Binding a putative intracellular protease/amidase, one mutation at a time

The target is a putative intracellular protease/amidase, also annotated as a putative glutaminase, from Mycoplasmatota.

Target sequence, possibly one domain of the protein: MKVLVILENKFNDVELVTPLSCLRRADESVEIDYFNPELTSVSSQYGVITIHNVKNSVNINDYDLLFVPGGPGAQSLRTDEVSLEMIKKFPNKIAAICDAPNTLREHDIIDETIQYSAYPSSWAKEFRSNNYQQSYVTNLLSTNKLITARCADAAMQLGYELVNHFYGAEGLEKVHLAMKATK

The starting design is a 91-residue minibinder: QIEITREVWQAIRELAQERVEAKMAEYGEDFSPEEARWFKAALEDFQEMFEEIMASDDSDEEKQARLRRLAERILEFAFGKDAGPYIALLN

The two are predicted to dock like this:
Amino acid sequence: MKVLVILENKFNDVELVTPLSCLRRADESVEIDYFNPELTSVSSQYGVITIHNVKNSVNINDYDLLFVPGGPGAQSLRTDEVSLEMIKKFPNKIAAICDAPNTLREHDIIDETIQYSAYPSSWAKEFRSNNYQQSYVTNLLSTNKLITARCADAAMQLGYELVNHFYGAEGLEKVHLAMKATK
Amino acid sequence: QIEITREVWQAIRELAQERVEAKMAEYGEDFSPEEARWFKAALEDFQEMFEEIMASDDSDEEKQARLRRLAERILEFAFGKDAGPYIALLN
Repeated sequence: MKVLVILENKFNDVELVTPLSCLRRADESVEIDYFNPELTSVSSQYGVITIHNVKNSVNINDYDLLFVPGGPGAQSLRTDEVSLEMIKKFPNKIAAICDAPNTLREHDIIDETIQYSAYPSSWAKEFRSNNYQQSYVTNLLSTNKLITARCADAAMQLGYELVNHFYGAEGLEKVHLAMKATK
Repeated sequence: QIEITREVWQAIRELAQERVEAKMAEYGEDFSPEEARWFKAALEDFQEMFEEIMASDDSDEEKQARLRRLAERILEFAFGKDAGPYIALLN
């Protein structure tokens, strides 16, 4: 499968690497591209990660999953019309975590009928719909275009749900054994 | 259209920072320290984008187009739906 990651400077470190680590443990051949319309490299919130091969142009039809990590980068995303239009037009499955779902709600990419998880940010109260959920992860990709996660602590559960959707119960069991050190 | 110089950019950034600080005070105790760090990090990101555009190999005309868009973005970040009158002053 191919994954498109929407990056802004100061994306959350855990939220980026945890779901992607789950996918790579399920399938080592997963292709991951990183996108920002302006930046050629992007650094994480805590400076642990720098992505140097950031693409400034992609064909969104080439990807099976679009992924949006949260953290401070989600604040920059709020005014990134190029990235937001790409997310709005994305033809396949979308995952977003933490403050990123709040940005998608603000721009009506998550409309008022869509159930979603998000960080309980005060700035987002104005846009918060009646379908805002307190759960760590909301929706299944088998029946929804969009899956959302609440916070960094939900990143592992999000990764597991992505593995379950793209690689099934067998892939999920493989990742569970590795990540949980059970059995 | 106003030319976006370093001095003009700095004035816009200071205005945006003052507005963000006023919004944080308005939210009061509901505004967590974590959210405050996220807003501060976003303001730093806008400054880093400004420096990257200034250092680029783009033509002066291309730089100005990118800088005007960035100024619109920081004003939208700070003022939200109230950004329109401030953005109009760039034109």

The site on the target includes a helical patch around P72, Q75, S76 and T79, another at S122 and W123, and loops carrying N9, K10, E38, L39 and Y119. Every structure and every effect on binding here is a computational call, not a measurement. Each variant adds one binder mutation to the incumbent, the best design so far, and is compared with it.

If E44K were made, would you call the result a stronger or weaker binder?

Prediction: Weaker. E44, on the binder's second helix, only grazes the target's K10, and with lysine there the model cannot place the binder reliably. Setting a positive charge beside K10 may replace a mild attraction with repulsion.

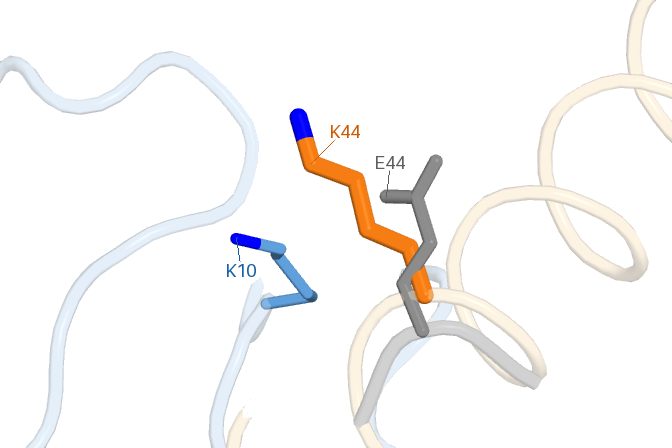
E44K beside the target's K10, with the old side chain in gray, the new one in orange and target residues in blue. In every panel, a dashed line is a polar contact in that particular model; the discussion ignores those that don't recur across predictions.

How would you rate E34D as a modification to binding?

Prediction: Harmful, most likely. The binder's E34, in helix 2, lightly brushes the target's Q45, Y46 and Y119. Aspartate keeps the charge on a shorter arm, yet the binding mode becomes uncertain. Such faint contacts do not explain the loss.

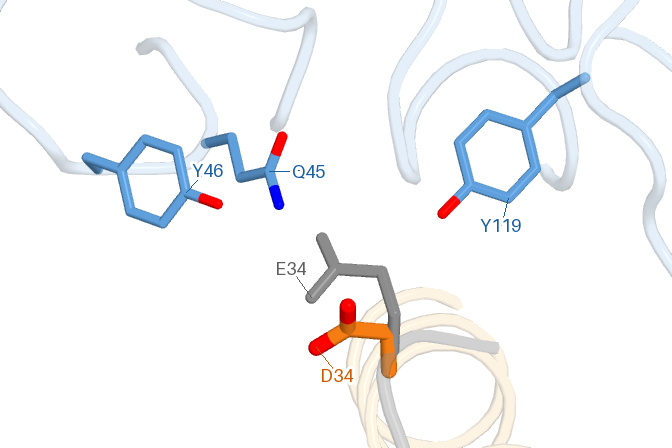
E34D with the target's Q45, Y46 and Y119.

Is A42E a gain-of-affinity mutation?

Prediction: No, it sharply reduces affinity. The binder's A42, in helix 2, sits just against the target's Q75 and S76, and the variant has no dependable docked position. Glutamate probably brings too much bulk and charge to a space that suits a methyl group.

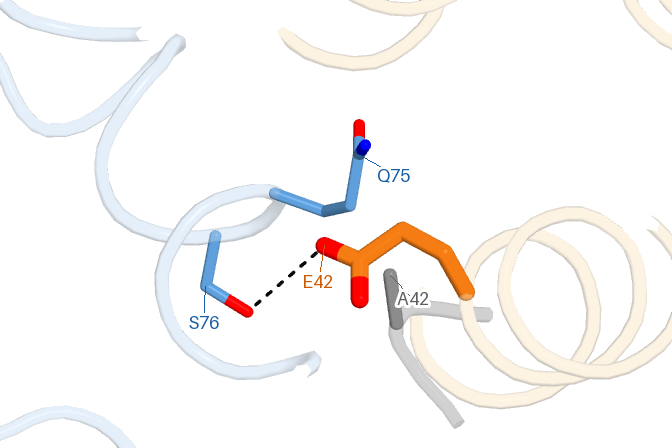
A42E with the target's Q75 and S76.

Would R73Q make a stronger or weaker binder?

Prediction: Much weaker. From the binder's third helix, R73 hydrogen-bonds to the target's backbone at S76 and T79, and both bonds to and rests against the T79 side chain. With glutamine, no clear arrangement emerges. Though polar, it likely lacks the reach and the array of hydrogen-bond donors that arginine offers.

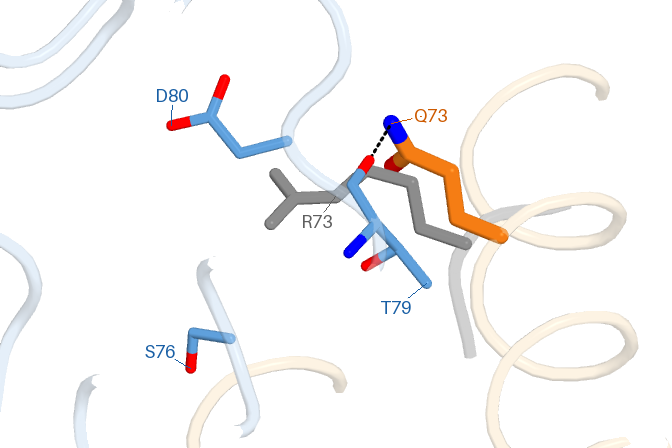
R73Q with the target's S76, T79 and D80.

How does R73T rate as a change to binding?

Prediction: Very harmful, most likely. The binder's placement is again in doubt. Threonine has a hydroxyl, but it sits close to the binder's own backbone, presumably too far from the target's S76 and T79 to take over arginine's bonds.

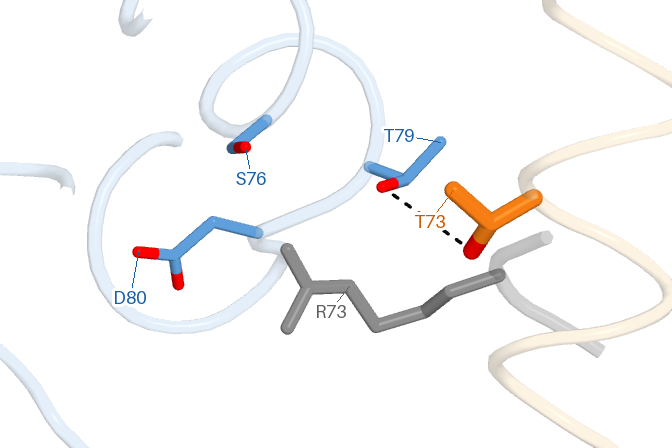
R73T with the target's S76, T79 and D80.

Does F39A raise affinity?

Prediction: No, it lowers affinity. The ring of the binder's F39, in helix 2, lies against the target's Q75 and W123, linking the two helical patches. Alanine leaves the modelled complex ill-defined, plausibly because a methyl group cannot fill that space.

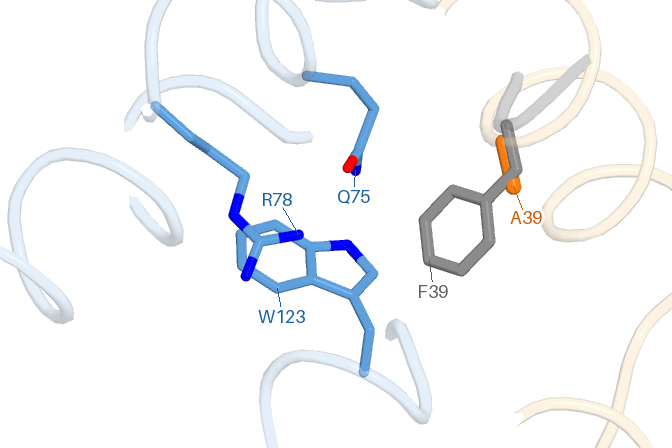
F39A with the target's Q75, R78 and W123.

With W38L, is the binder stronger or weaker?

Prediction: Far weaker. The binder's W38, also in helix 2, nestles among the target's P72, C98, D99 and Y119. The leucine variant finds no convincing fit. Hydrophobicity alone seems insufficient here, since leucine cannot cover the surface of a broad, flat indole.

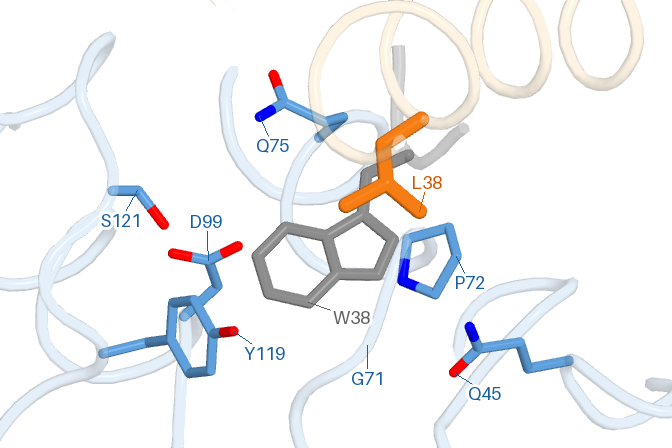
W38L with the target's Q45, G71, P72, Q75, D99, Y119 and S121.

How would you judge R73L as a modification to binding?

Prediction: Severely harmful, most likely. Leucine could in principle lean on the target's T79, but its side chain cannot hydrogen-bond there or to S76, and the docking is unresolved. Together with glutamine and threonine, this suggests that binder position 73 needs arginine's length and polar tip.

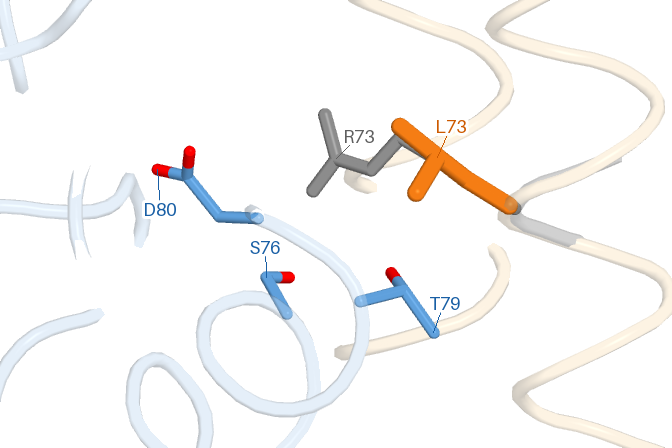
R73L, laid onto the earlier design's pose, with the target's S76, T79 and D80.

Is F77S an affinity-raising mutation?

Prediction: No, affinity falls. The binder's F77, in helix 3, rests on the target's Q75. With serine, the model no longer settles on a trustworthy complex. The likely cost is the ring's surface, which a small polar side chain cannot supply.

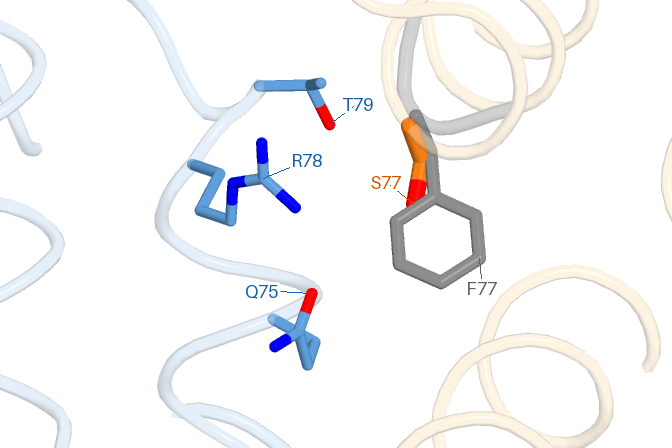
F77S with the target's Q75, R78 and T79.

If F39Y were made, would binding be stronger or weaker?

Prediction: Neither; comparable to before. Tyrosine keeps the binder's contact with the target's W123 but gives up Q75. Elsewhere, the binder's D45 trades its hydrogen bond to the target's N9 for a salt bridge with K10. Set beside alanine, this suggests an aromatic ring is what position 39 needs. The incumbent keeps F39.

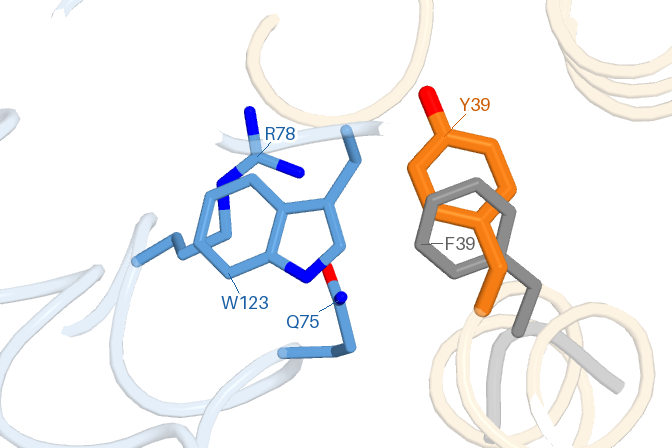
F39Y with the target's Q75, R78 and W123.

How would you rate E35S for binding?

Prediction: Very harmful, most likely. The binder's E35, in helix 2, lies along the target's S121 and S122 and hydrogen-bonds to both the backbone and side chain of S122. Serine yields no reliable binding mode. It probably cannot reach far enough, and it lacks the carboxylate that accepts those bonds.

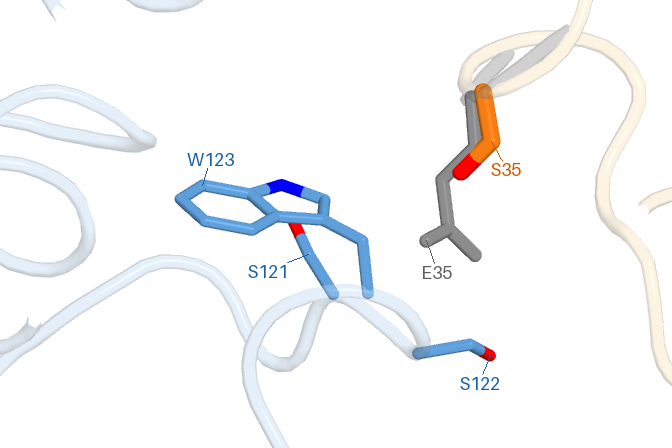
E35S, laid onto the earlier design's pose, with the target's S121, S122 and W123.

Is D45N a gain-of-affinity mutation?

Prediction: Yes, affinity improves greatly. The binder's D45, in helix 2, hydrogen-bonds to the target's N9 and S76. Asparagine keeps the S76 bond, bonds to K10 and the backbone of N9, and fits closely against both loop residues. An amide can donate as well as accept hydrogen bonds, which may suit this spot better than a carboxylate. The D45N variant becomes the incumbent.

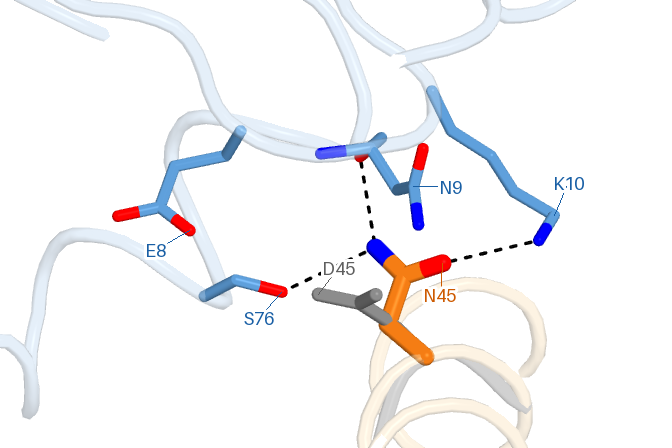
D45N with the target's E8, N9, K10 and S76.

Would you call the F77Y variant a stronger or weaker binder?

Prediction: Stronger. Like phenylalanine, tyrosine at binder position 77 rests on the target's Q75, and it adds a hydrogen bond to that residue. Given the serine result, the hydroxyl appears useful when a ring carries it into place. F77Y joins D45N in the incumbent.

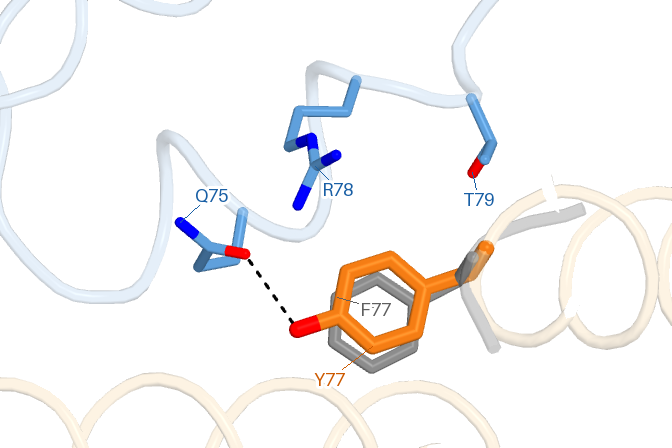
F77Y with the target's Q75, R78 and T79.

How does M49L rate as a modification to binding?

Prediction: Neutral, most likely. At this position in the binder's helix 2, methionine and leucine both lean on the target's E38, so one medium-sized hydrophobic side chain seems to serve as well as the other. The binder's Y77 also picks up contact with the target's R78, without evident benefit. M49 stays.

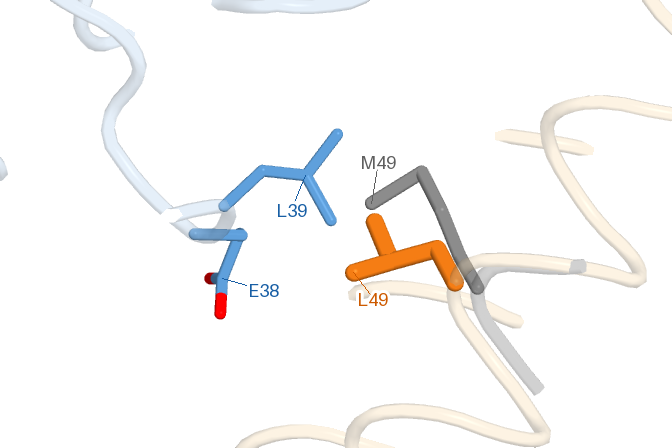
M49L with the target's E38 and L39.

Does Y27R bring a gain in affinity?

Prediction: No, it reduces affinity. Y27, on the binder's first helix, covers the target's S122 and W123, whereas arginine only skims S122 and E126. The binder's F31 moves against S122, while its E35 loses a hydrogen bond to S122 and gains one to the W123 backbone. Losing the aromatic contact with W123 is a plausible cause. Y27 stays.

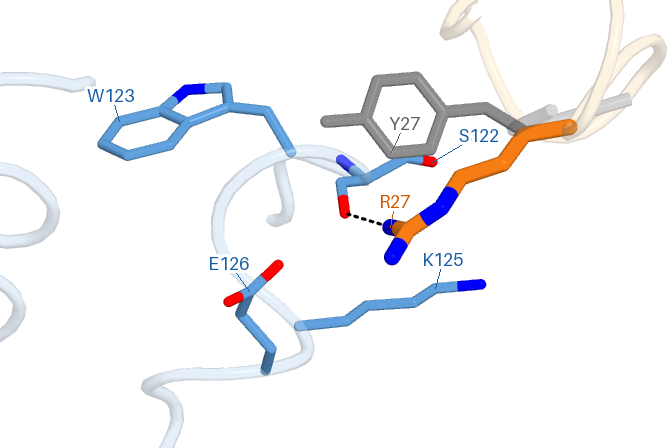
Y27R with the target's S122, W123, K125 and E126.

If E52L were made, would the binder be stronger or weaker?

Prediction: Stronger. Glutamate and leucine at this position in the binder's helix 2 each make only glancing contact with the target's L39, but the binder's M49 now settles against L39. That contact may help, as may removing a charge from beside a hydrophobic residue, though position 52's own contacts explain little. E52L is carried forward with D45N and F77Y.

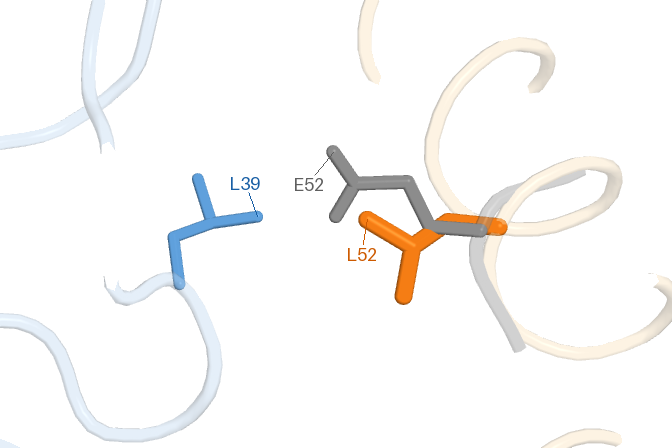
E52L with the target's L39.

How would you rate L52H as a change to binding?

Prediction: Neutral, most likely. Histidine meets the target's L39 more fully than leucine does, while the binder's W38 loses contact with the target's G71. Since both residues do about equally well, shedding glutamate may matter more than the exact replacement. The incumbent keeps L52.

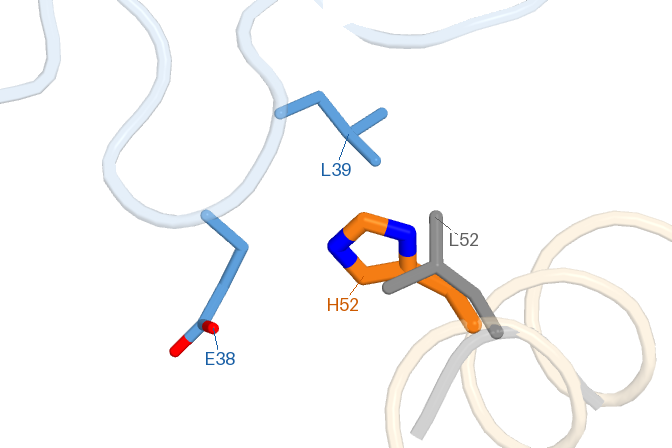
L52H with the target's E38 and L39.

Is E35K a gain-of-affinity mutation?

Prediction: No, affinity drops steeply. Lysine holds no lasting contact with the target, so the binder's grip on S121 and S122 at this position is gone. The binder's W38 also loses the target's G71, and new contacts from binder E48 to target N9 and binder R69 to target E81 do not compensate. As with serine, the missing carboxylate is the likely cause, and E35 stays.

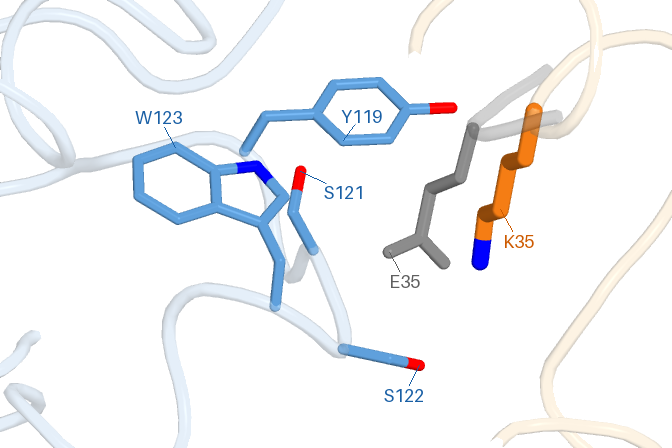
E35K with the target's Y119, S121, S122 and W123.

The best design overall carries D45N, E52L and F77Y. It is predicted to bind far better than the starting design, with a confidently modelled interface.

Final sequence: QIEITREVWQAIRELAQERVEAKMAEYGEDFSPEEARWFKAALENFQEMFELIMASDDSDEEKQARLRRLAERILEYAFGKDAGPYIALLN

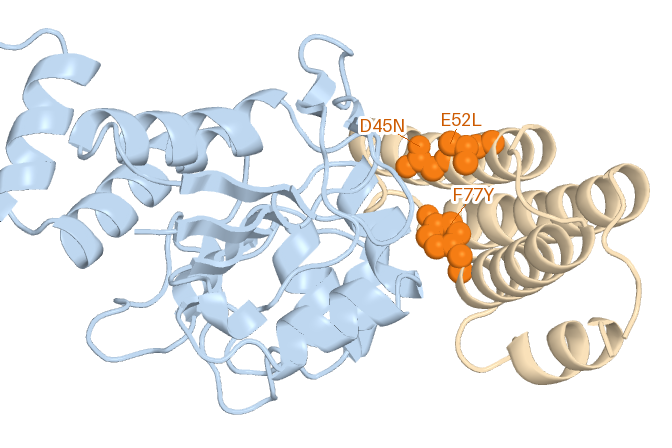
The final complex, with the target in pale blue, the binder in pale orange and the side chains that differ from the start as orange spheres.

What does this target want from a binder?

The predictions favor aromatic rings at the heart of the interface: tryptophan at binder position 38 among the target's G71, P72, C98, D99 and Y119, phenylalanine or tyrosine at 39 and tyrosine at 27 against W123, and tyrosine at 77 to cover and hydrogen-bond to Q75.

They also favor well-matched polar groups: glutamate at binder position 35 for the target's S122, arginine at 73 for S76 and T79, and asparagine at 45 for N9, K10 and S76. The rim near the target's E38 and L39 looks more tolerant, taking methionine or leucine at binder position 49 and leucine or histidine at 52.

On the binder, the predictions argue against shrinking or removing those rings, replacing E35 or R73, putting glutamate in place of the small A42, shortening E34, or placing lysine at 44 beside the target's K10.